Scientist: The target is a desulfoferrodoxin ferrous iron-binding domain-containing protein from Candidatus Portnoybacteria: MLISFPENPEKLTAFEKMHIPAVWLLGSQIKVTVGEKPHLMMPNHFIEWIELYDGEECLARVELRPQQKAEFIVDIGGRVGYFKARALCSQHGLWQSGWR

The starting design is a 92-residue minibinder: SELERLFEELFKVFDEVIRVMEEKGLNASKFKAKLEKLKRIVEKGLNERRMEEVYNVIDGLMRIIARKGLSEFLNEIDFIPMRIGNVFKRLQ

Predicted structure:
Amino acid sequence: MLISFPENPEKLTAFEKMHIPAVWLLGSQIKVTVGEKPHLMMPNHFIEWIELYDGEECLARVELRPQQKAEFIVDIGGRVGYFKARALCSQHGLWQSGWR
Amino acid sequence: SELERLFEELFKVFDEVIRVMEEKGLNASKFKAKLEKLKRIVEKGLNERRMEEVYNVIDGLMRIIARKGLSEFLNEIDFIPMRIGNVFKRLQ
């Protein structure tokens, strides 16, 4: 499955802002949203799942249904890591954030 | 090719990480082994399955850098892995 990445991580297009997961480091928590702007969550066009990684280790996965918000929060405690997220859009494929 | 050039850039940064680890007396053996694995995968030629393996190995290397407190190299790596992914996708 081909992965789409930001073309320019410092200046996302409108399409990228809705598909590339946004990873927010909030003290002991990480919030992941898809994306920086909310994606549609309709029966035939929605974000199917979101995964959060620390390097190659998957820390959390949420499977979503239409009409749910494409987001989650996970407690990472005092973990020091290198975080990224992946999200699958039912129509537009697999997207990955940059690292934080 | 652009893809080859991007991997060469990435390998240069990872080689420098090894040099700095050894200067600081850090154990670089796991990092070296992962880098050699990455080089072998790239030498075999790339397809979607191998790119997933490439992403996984690169992620592991970057995690080691972060955990060893060498975060200045993460800035030096910058957007190279994302550019590799997008260039590969365009070639498909």
């Amino acid at each position: 499955m081909l992965i789409s990445f930001p073309e320019n991580p410092e200046k996302l297009t409108a399409f990228e802002k809705m598909h590339i997961p946004a990873v927010w480091l909030l003290g002991s928590q990480i919030k992941v949203t898809v994306g920086e702007k909310p994606h549609l969550m309709m029966p035939n066009h929605f974000i199917e799942w979101i995964e959060l990684y620390d390097g190659e280790e998957c820390l959390a996965r949420v499977e979503l249904r239409p009409q749910q918000k494409a987001e989650f929060i996970v407690d990472i405690g005092g973990r020091v890591g290198y975080f990224k997220a992946r999200a699958l859009c039912s129509q537009h494929g697999l997207w990955q954030s940059g690292w934080r | 090719s652009e893809l080859e050039r991007l991997f060469e850039e990435l390998f240069k940064v990872f080689d420098e990480v090894i040099r700095v680890m050894e200067e600081k007396g850090l154990n670089a053996s796991k990092f070296k082994a992962k880098l050699e694995k990455l080089k072998r995968i790239v030498e075999k030629g790339l397809n979607e399955r191998r790119m997933e393996e490439v992403y996984n190995v690169i992620d592991g290397l970057m995690r080691i850098i972060a955990r060893k407190g060498l975060s200045e190299f993460l800035n030096e790596i910058d957007f190279i892995p994302m550019r590799i992914g997008n260039v590969f996708k365009r070639l498909q």

Where do they meet?

Colleague: Mostly along binder helices 3 and 4. They cover the target's N-terminal loop, including L2, I3, F5 and P9, along with its Y82, acidic D54, E56 and E57, and basic K84 and R86. All structures and binding effects here are computed, not measured.

Scientist: In binder helix 3, E52 forms a salt bridge with target R86, and R67 with target D54. Is E52R/R67K a stronger or weaker binder?

Colleague: Much weaker, by prediction. The binder shifts, both bridges disappear, and K67 only grazes target V80. R52 may be repelled by target R86.

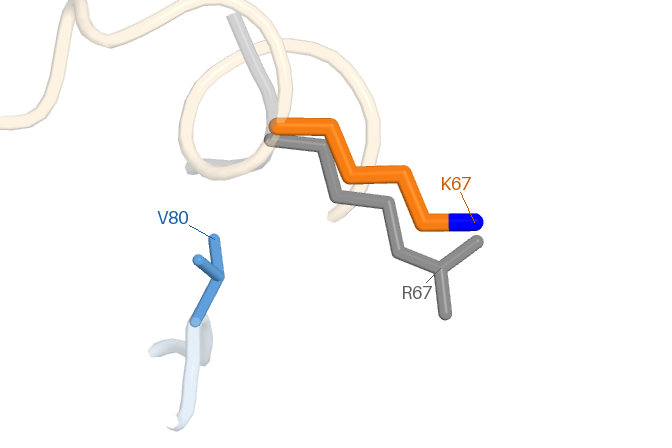
R67K near target V80, with the old side chain gray, the new one orange and the target blue. Dashes in these pictures mark polar contacts in a single prediction; the discussion ignores those that don't recur across predictions.

Scientist: Also in helix 3, Y55 rests against target I3 and F5, and M62 against target Y82. Does Y55F/M62E strengthen binding?

Colleague: No, predicted binding falls sharply, and no reliable complex emerges. Putting a charge against an aromatic ring could be costly, as could losing the tyrosine hydroxyl.

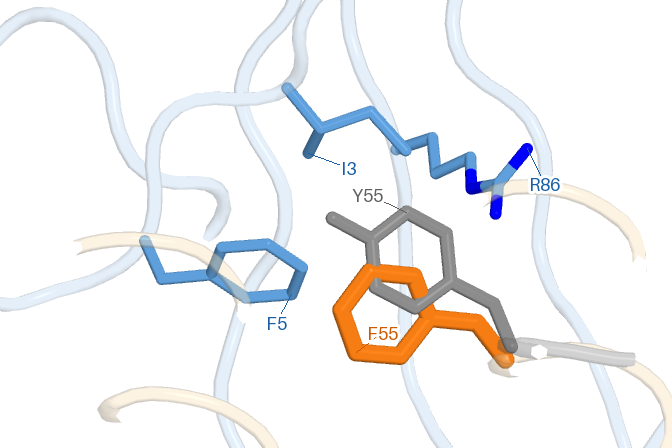
Y55F with target I3, F5 and R86.

Scientist: Y55E/D59M changes that tyrosine and nearby D59, which touches target G55 and E56 and pairs with K84. Can I order it without losing binding?

Colleague: No, a large drop is expected. The binder has no dependable placement, plausibly because aromatic packing and a salt bridge are lost together.

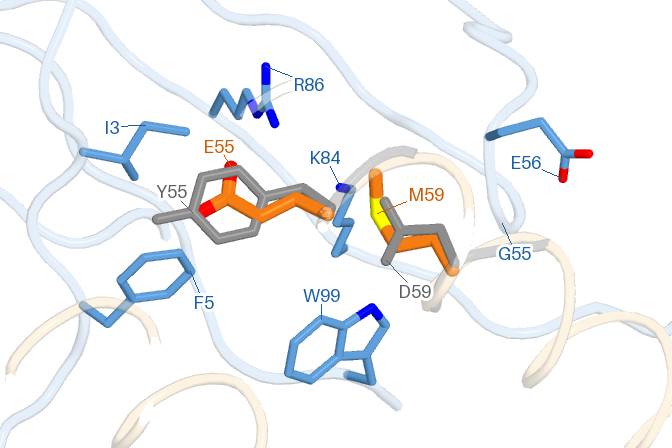
Y55E/D59M with target I3, F5, E56 and K84.

Scientist: D59L/P81V replaces the same aspartate and a helix 4 proline with no lasting target contact. Stronger or weaker?

Colleague: Far weaker in the model, with no clear docking. Leucine is near aspartate in size but cannot pair with target K84, which may matter.

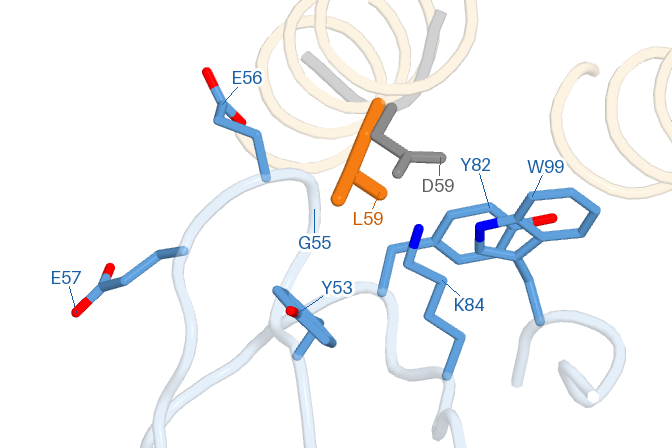
D59L with target G55, E56 and K84.

Scientist: In helix 4, L74 lies against target Y82, and G85 brushes target F5. Does L74E/G85V tighten the hold?

Colleague: No, the computed hold is much weaker and the arrangement uncertain. Glutamate may spoil a hydrophobic contact, while valine may crowd the target loop.

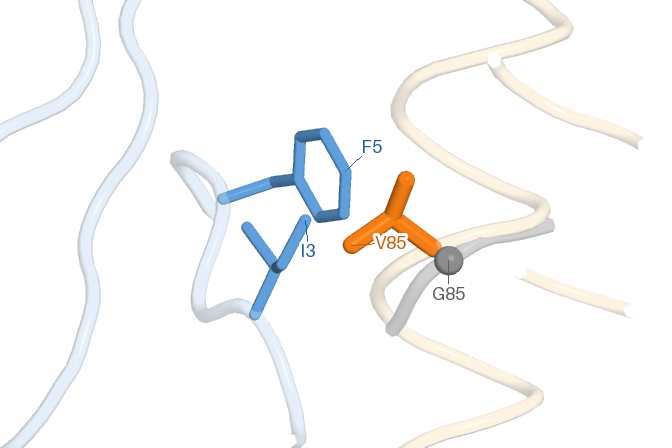
G85V with target I3 and F5.

Scientist: Is D59K/L74I safe to order, given the old contacts with target K84 and Y82?

Colleague: No, predicted binding drops steeply, with no convincing fit. Lysine would put a positive charge beside target K84. Every candidate replacing D59 so far fares badly, though none changes it alone.

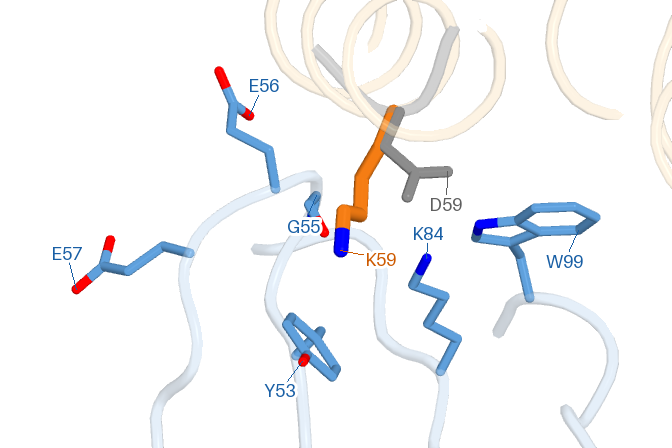
D59K with target E56, E57 and K84.

Scientist: Helix 3's E48 hydrogen-bonds to the target's M1 backbone and touches L2, while helix 4's R90 pairs with target E7. Is E48W/R90H stronger or weaker?

Colleague: Predicted to be far weaker, without a settled position. Tryptophan may be too bulky there, and the mostly neutral histidine is a poor salt-bridge partner.

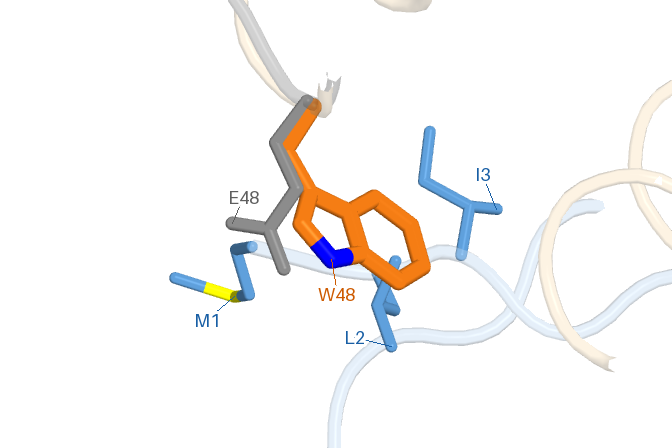
E48W with target M1, L2 and I3.

Scientist: In helix 4, F79 sits against target P9, while P81 has no regular partner. Does F79L/P81F strengthen binding?

Colleague: Yes, predicted binding improves, so this becomes the parent for further mutations. L79 keeps the P9 contact, and F81 skims target F5 and Q96. Binder M51 and Y55 now reach target L2, and Y55 hydrogen-bonds to the I3 backbone, although binder R90 loses its bridge. Removing proline may steady the helix, but either mutation could contribute.

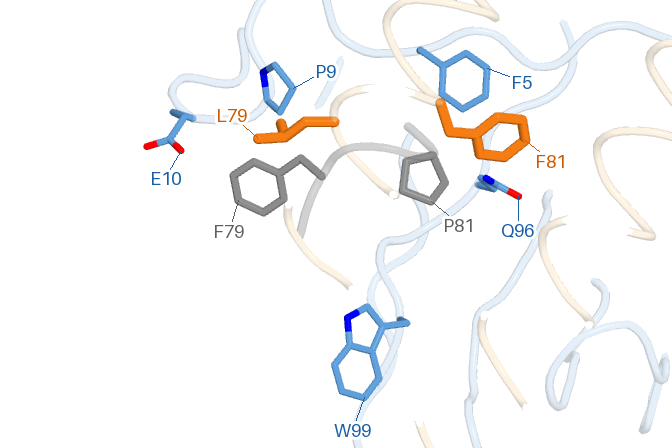
F79L/P81F with target F5, P9 and Q96.

Scientist: In helix 3, M51 now touches target L2, and N56 touches target E56. Can I order M51I/N56R without losing binding?

Colleague: No, its predicted binding is weaker than the parent's. Both new side chains hardly reach those partners, and binder E48 and E52 lose their hydrogen bonds to target M1. The shorter, branched isoleucine may support that end poorly.

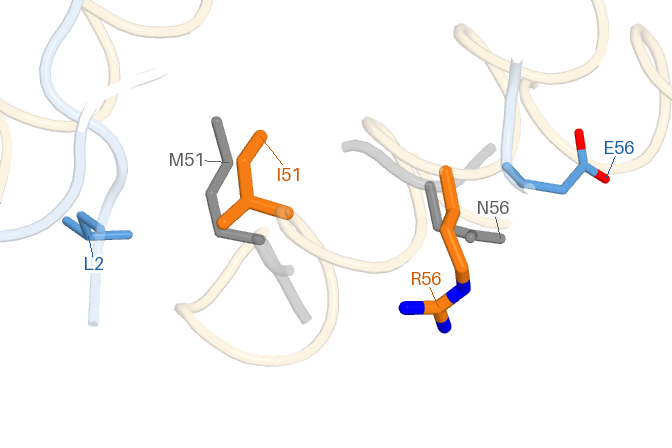
M51I/N56R with target L2 and E56.

Scientist: In helix 4, N75 grazes target W99, while N86 meets target F5 and hydrogen-bonds to the P6 backbone. Is N75W/N86I stronger or weaker than the parent?

Colleague: Much weaker, as modelled, with no trustworthy bound structure. Isoleucine's side chain cannot make that hydrogen bond, and tryptophan may not fit.

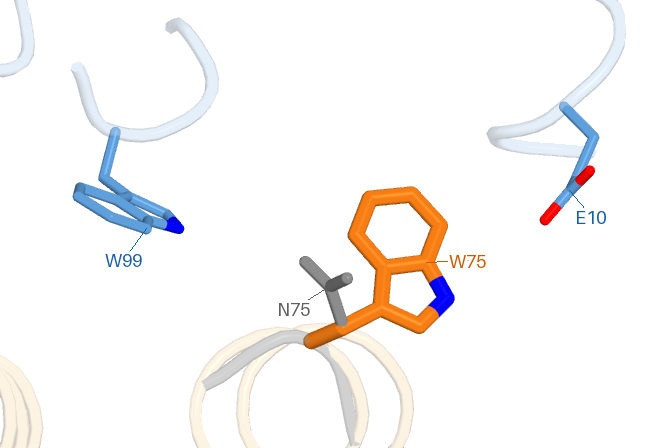
N75W with target E10 and W99.

Scientist: Neither E43 in helix 2 nor L61 in helix 3 consistently touches the target. Does E43G/L61I improve the grip?

Colleague: Yes, computed binding strengthens, making this the new parent. Both positions stay off the interface, but binder D59 and M62 gain contact with target W99, and binder A66 with target Y82. The helices may settle differently; direct contacts don't explain it.

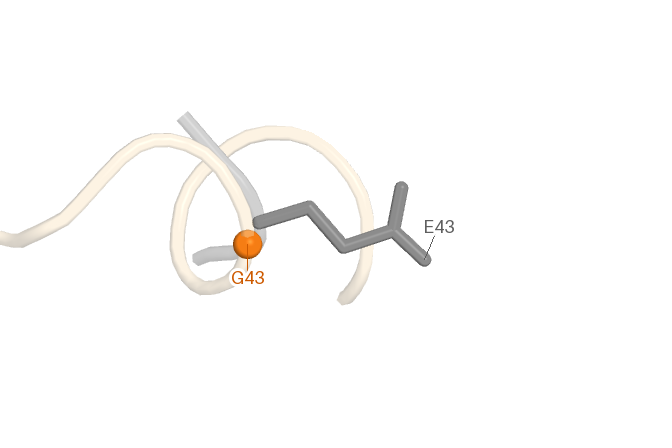
E43G, with no target residue close enough to draw.

Scientist: In helix 4, D78 lightly touches target W99, and F88 leans on target L2. Is D78M/F88V a safe order?

Colleague: No, a large loss is expected, and the binding geometry is unresolved. Valine is probably too short to replace the ring against L2.

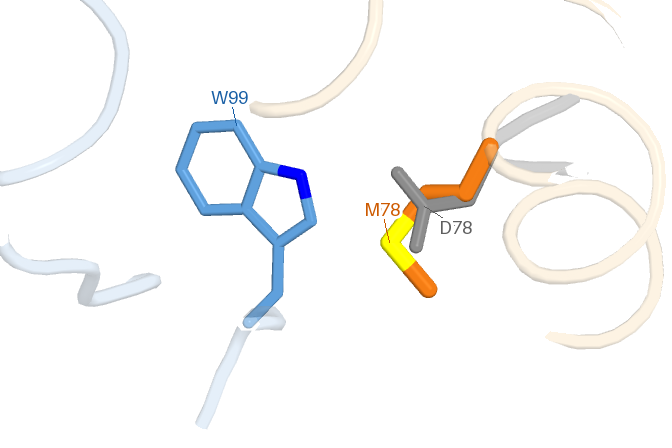
D78M with target W99.

Scientist: L74F/D78N changes the leucine against target Y82 and that same aspartate. Stronger or weaker?

Colleague: Far weaker in the prediction. F74 contacts target Y82, W99 and R100, and N78 hydrogen-bonds to the W99 backbone. But the binder moves, separating its K34 from target E56 and its E48 from target M1. The local gains seem to cost anchors elsewhere.

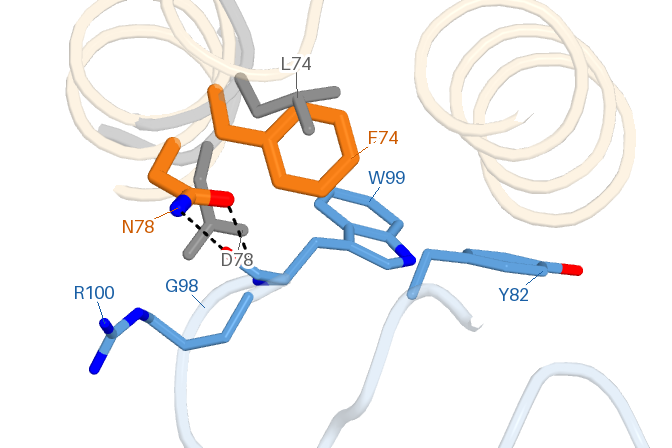
L74F/D78N with target Y82, G98, W99 and R100.

Scientist: Binder E48 holds target M1 and L2, and binder L74 covers target Y82. Does E48Q/L74N strengthen binding?

Colleague: No, modelled binding weakens greatly, leaving no reliable placement. Glutamine can still hydrogen-bond, so I suspect the lost hydrophobic packing, though E48's charge could also matter.

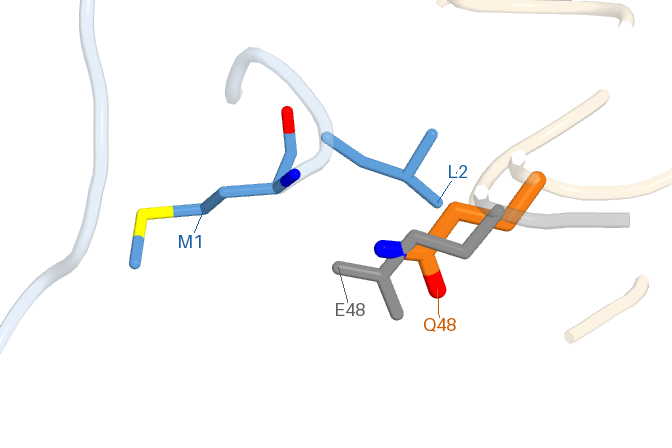
E48Q with target M1 and L2.

Scientist: Helix 2's K34 forms a salt bridge with target E56. Can I safely order K34R/L74K, which also changes the leucine beside target Y82?

Colleague: No, binding is expected to fall substantially. R34 loses the bridge despite keeping its charge. K74 still meets Y82 and hydrogen-bonds to the target's W99 backbone, but nearby target R100 may repel it.

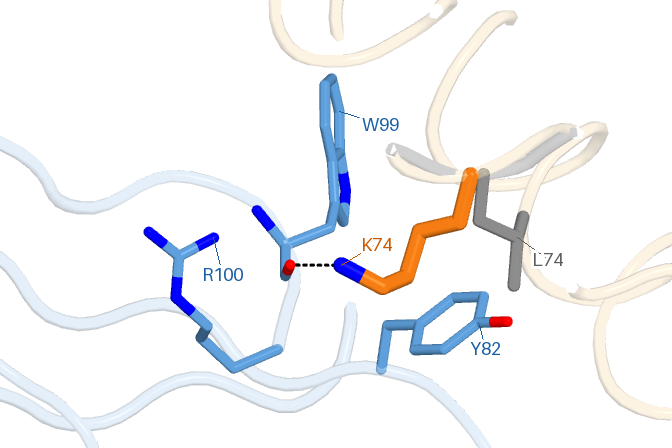
L74K with target Y82, W99 and R100.

Scientist: In this parent, E52 hydrogen-bonds to the target's M1 backbone, and L74 still rests on target Y82. Is E52Y/L74R stronger or weaker?

Colleague: Weaker, by prediction. Y52 keeps the bond and lies against M1, but R74 only skims target Y82 and W99. Binder Y55 also loses its packing with target L2 and F5, which may outweigh the gain.

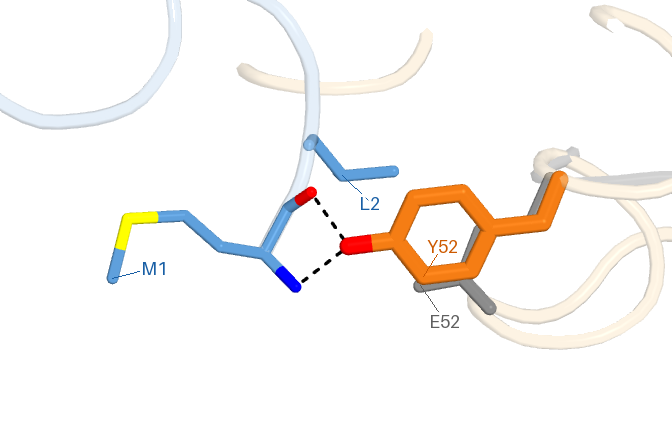
E52Y with target M1 and L2.

Scientist: The parent's Y55 contacts target L2, I3 and F5 and bonds to the I3 backbone, while its M62 spans target Y82 and W99. Does Y55F/M62L strengthen the hold?

Colleague: No, predicted binding is far weaker, with no well-defined complex. These mutations look conservative, but phenylalanine lacks the hydrogen-bonding hydroxyl, and branched leucine may fit the rings less well than flexible methionine.

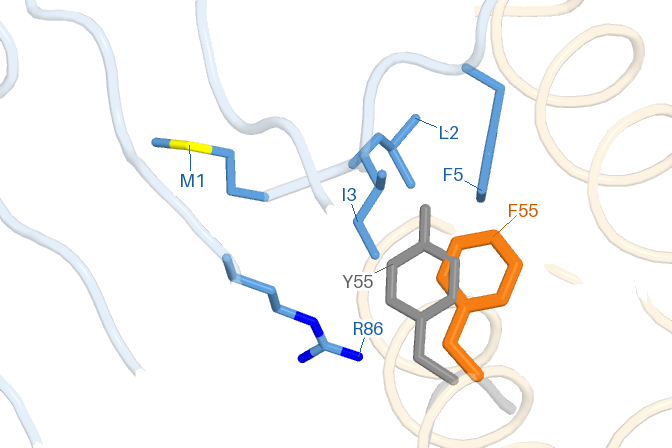
Y55F with target L2, I3 and F5.

Scientist: Helix 3's R63 forms salt bridges with target D54 and E57, and the binder's terminal Q92 brushes target L2. Can I order R63Y/Q92M without losing binding?

Colleague: No, binding is predicted to drop. Y63 still lies against target D54 and G55, and M92 only grazes L2. The missing salt bridges are the likeliest cause, though binder M62 also loses contact with target Y82.

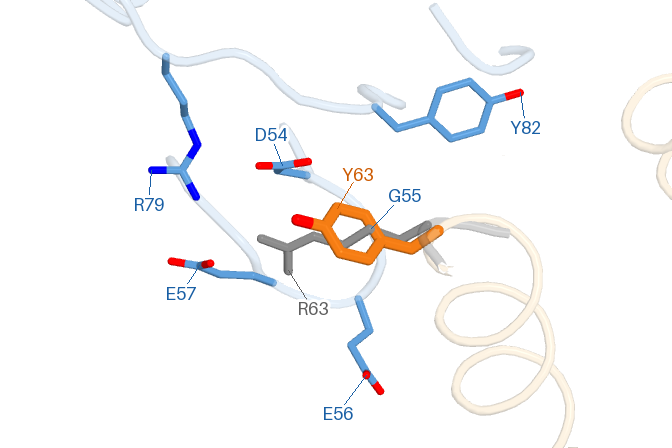
R63Y with target D54, G55 and E57.

Scientist: Which candidate is best overall?

Colleague: The one carrying E43G/L61I/F79L/P81F, predicted to bind far better than the start, with a confidently modelled interface: SELERLFEELFKVFDEVIRVMEEKGLNASKFKAKLEKLKRIVGKGLNERRMEEVYNVIDGIMRIIARKGLSEFLNEIDLIFMRIGNVFKRLQ

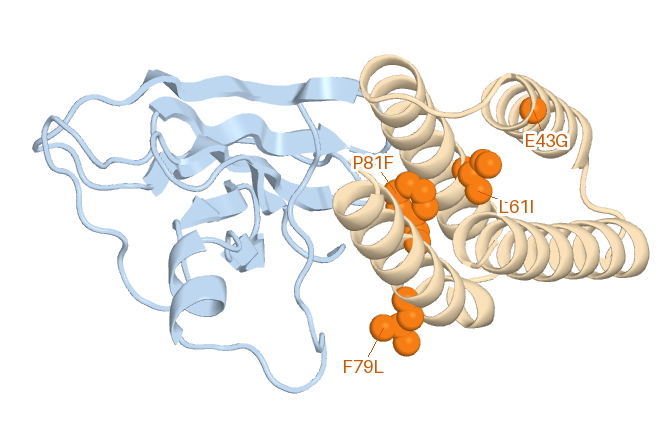
The final complex, with the target pale blue, the binder pale orange and side chains that differ from the start as orange spheres.

Scientist: So what does this target want from a binder?

Colleague: The predictions favor hydrophobic cover for its N-terminal loop: binder M51 and F88 on target L2, binder Y55, F81 and M82 around target F5, and binder L79 on target P9. Hydrogen bonds from binder E48, E52, Y55 and N86 pin that loop's backbone. Near target Y82 and W99, the predictions favor the modest nonpolar side chains of binder M62, A66 and L74.

They also favor matched charges: an acid at binder 59 for target K84 and R86, arginine at 63 for target D54 and E57, and lysine at 34 for target E56. They argue against removing those charges, dropping the Y55 hydroxyl, shrinking F88, or making position 74 polar or bulky. Because the mutations come in pairs, each single-position preference is an inference. The predicted gains come from changes at the edge of the interface or away from it, with these anchors left in place.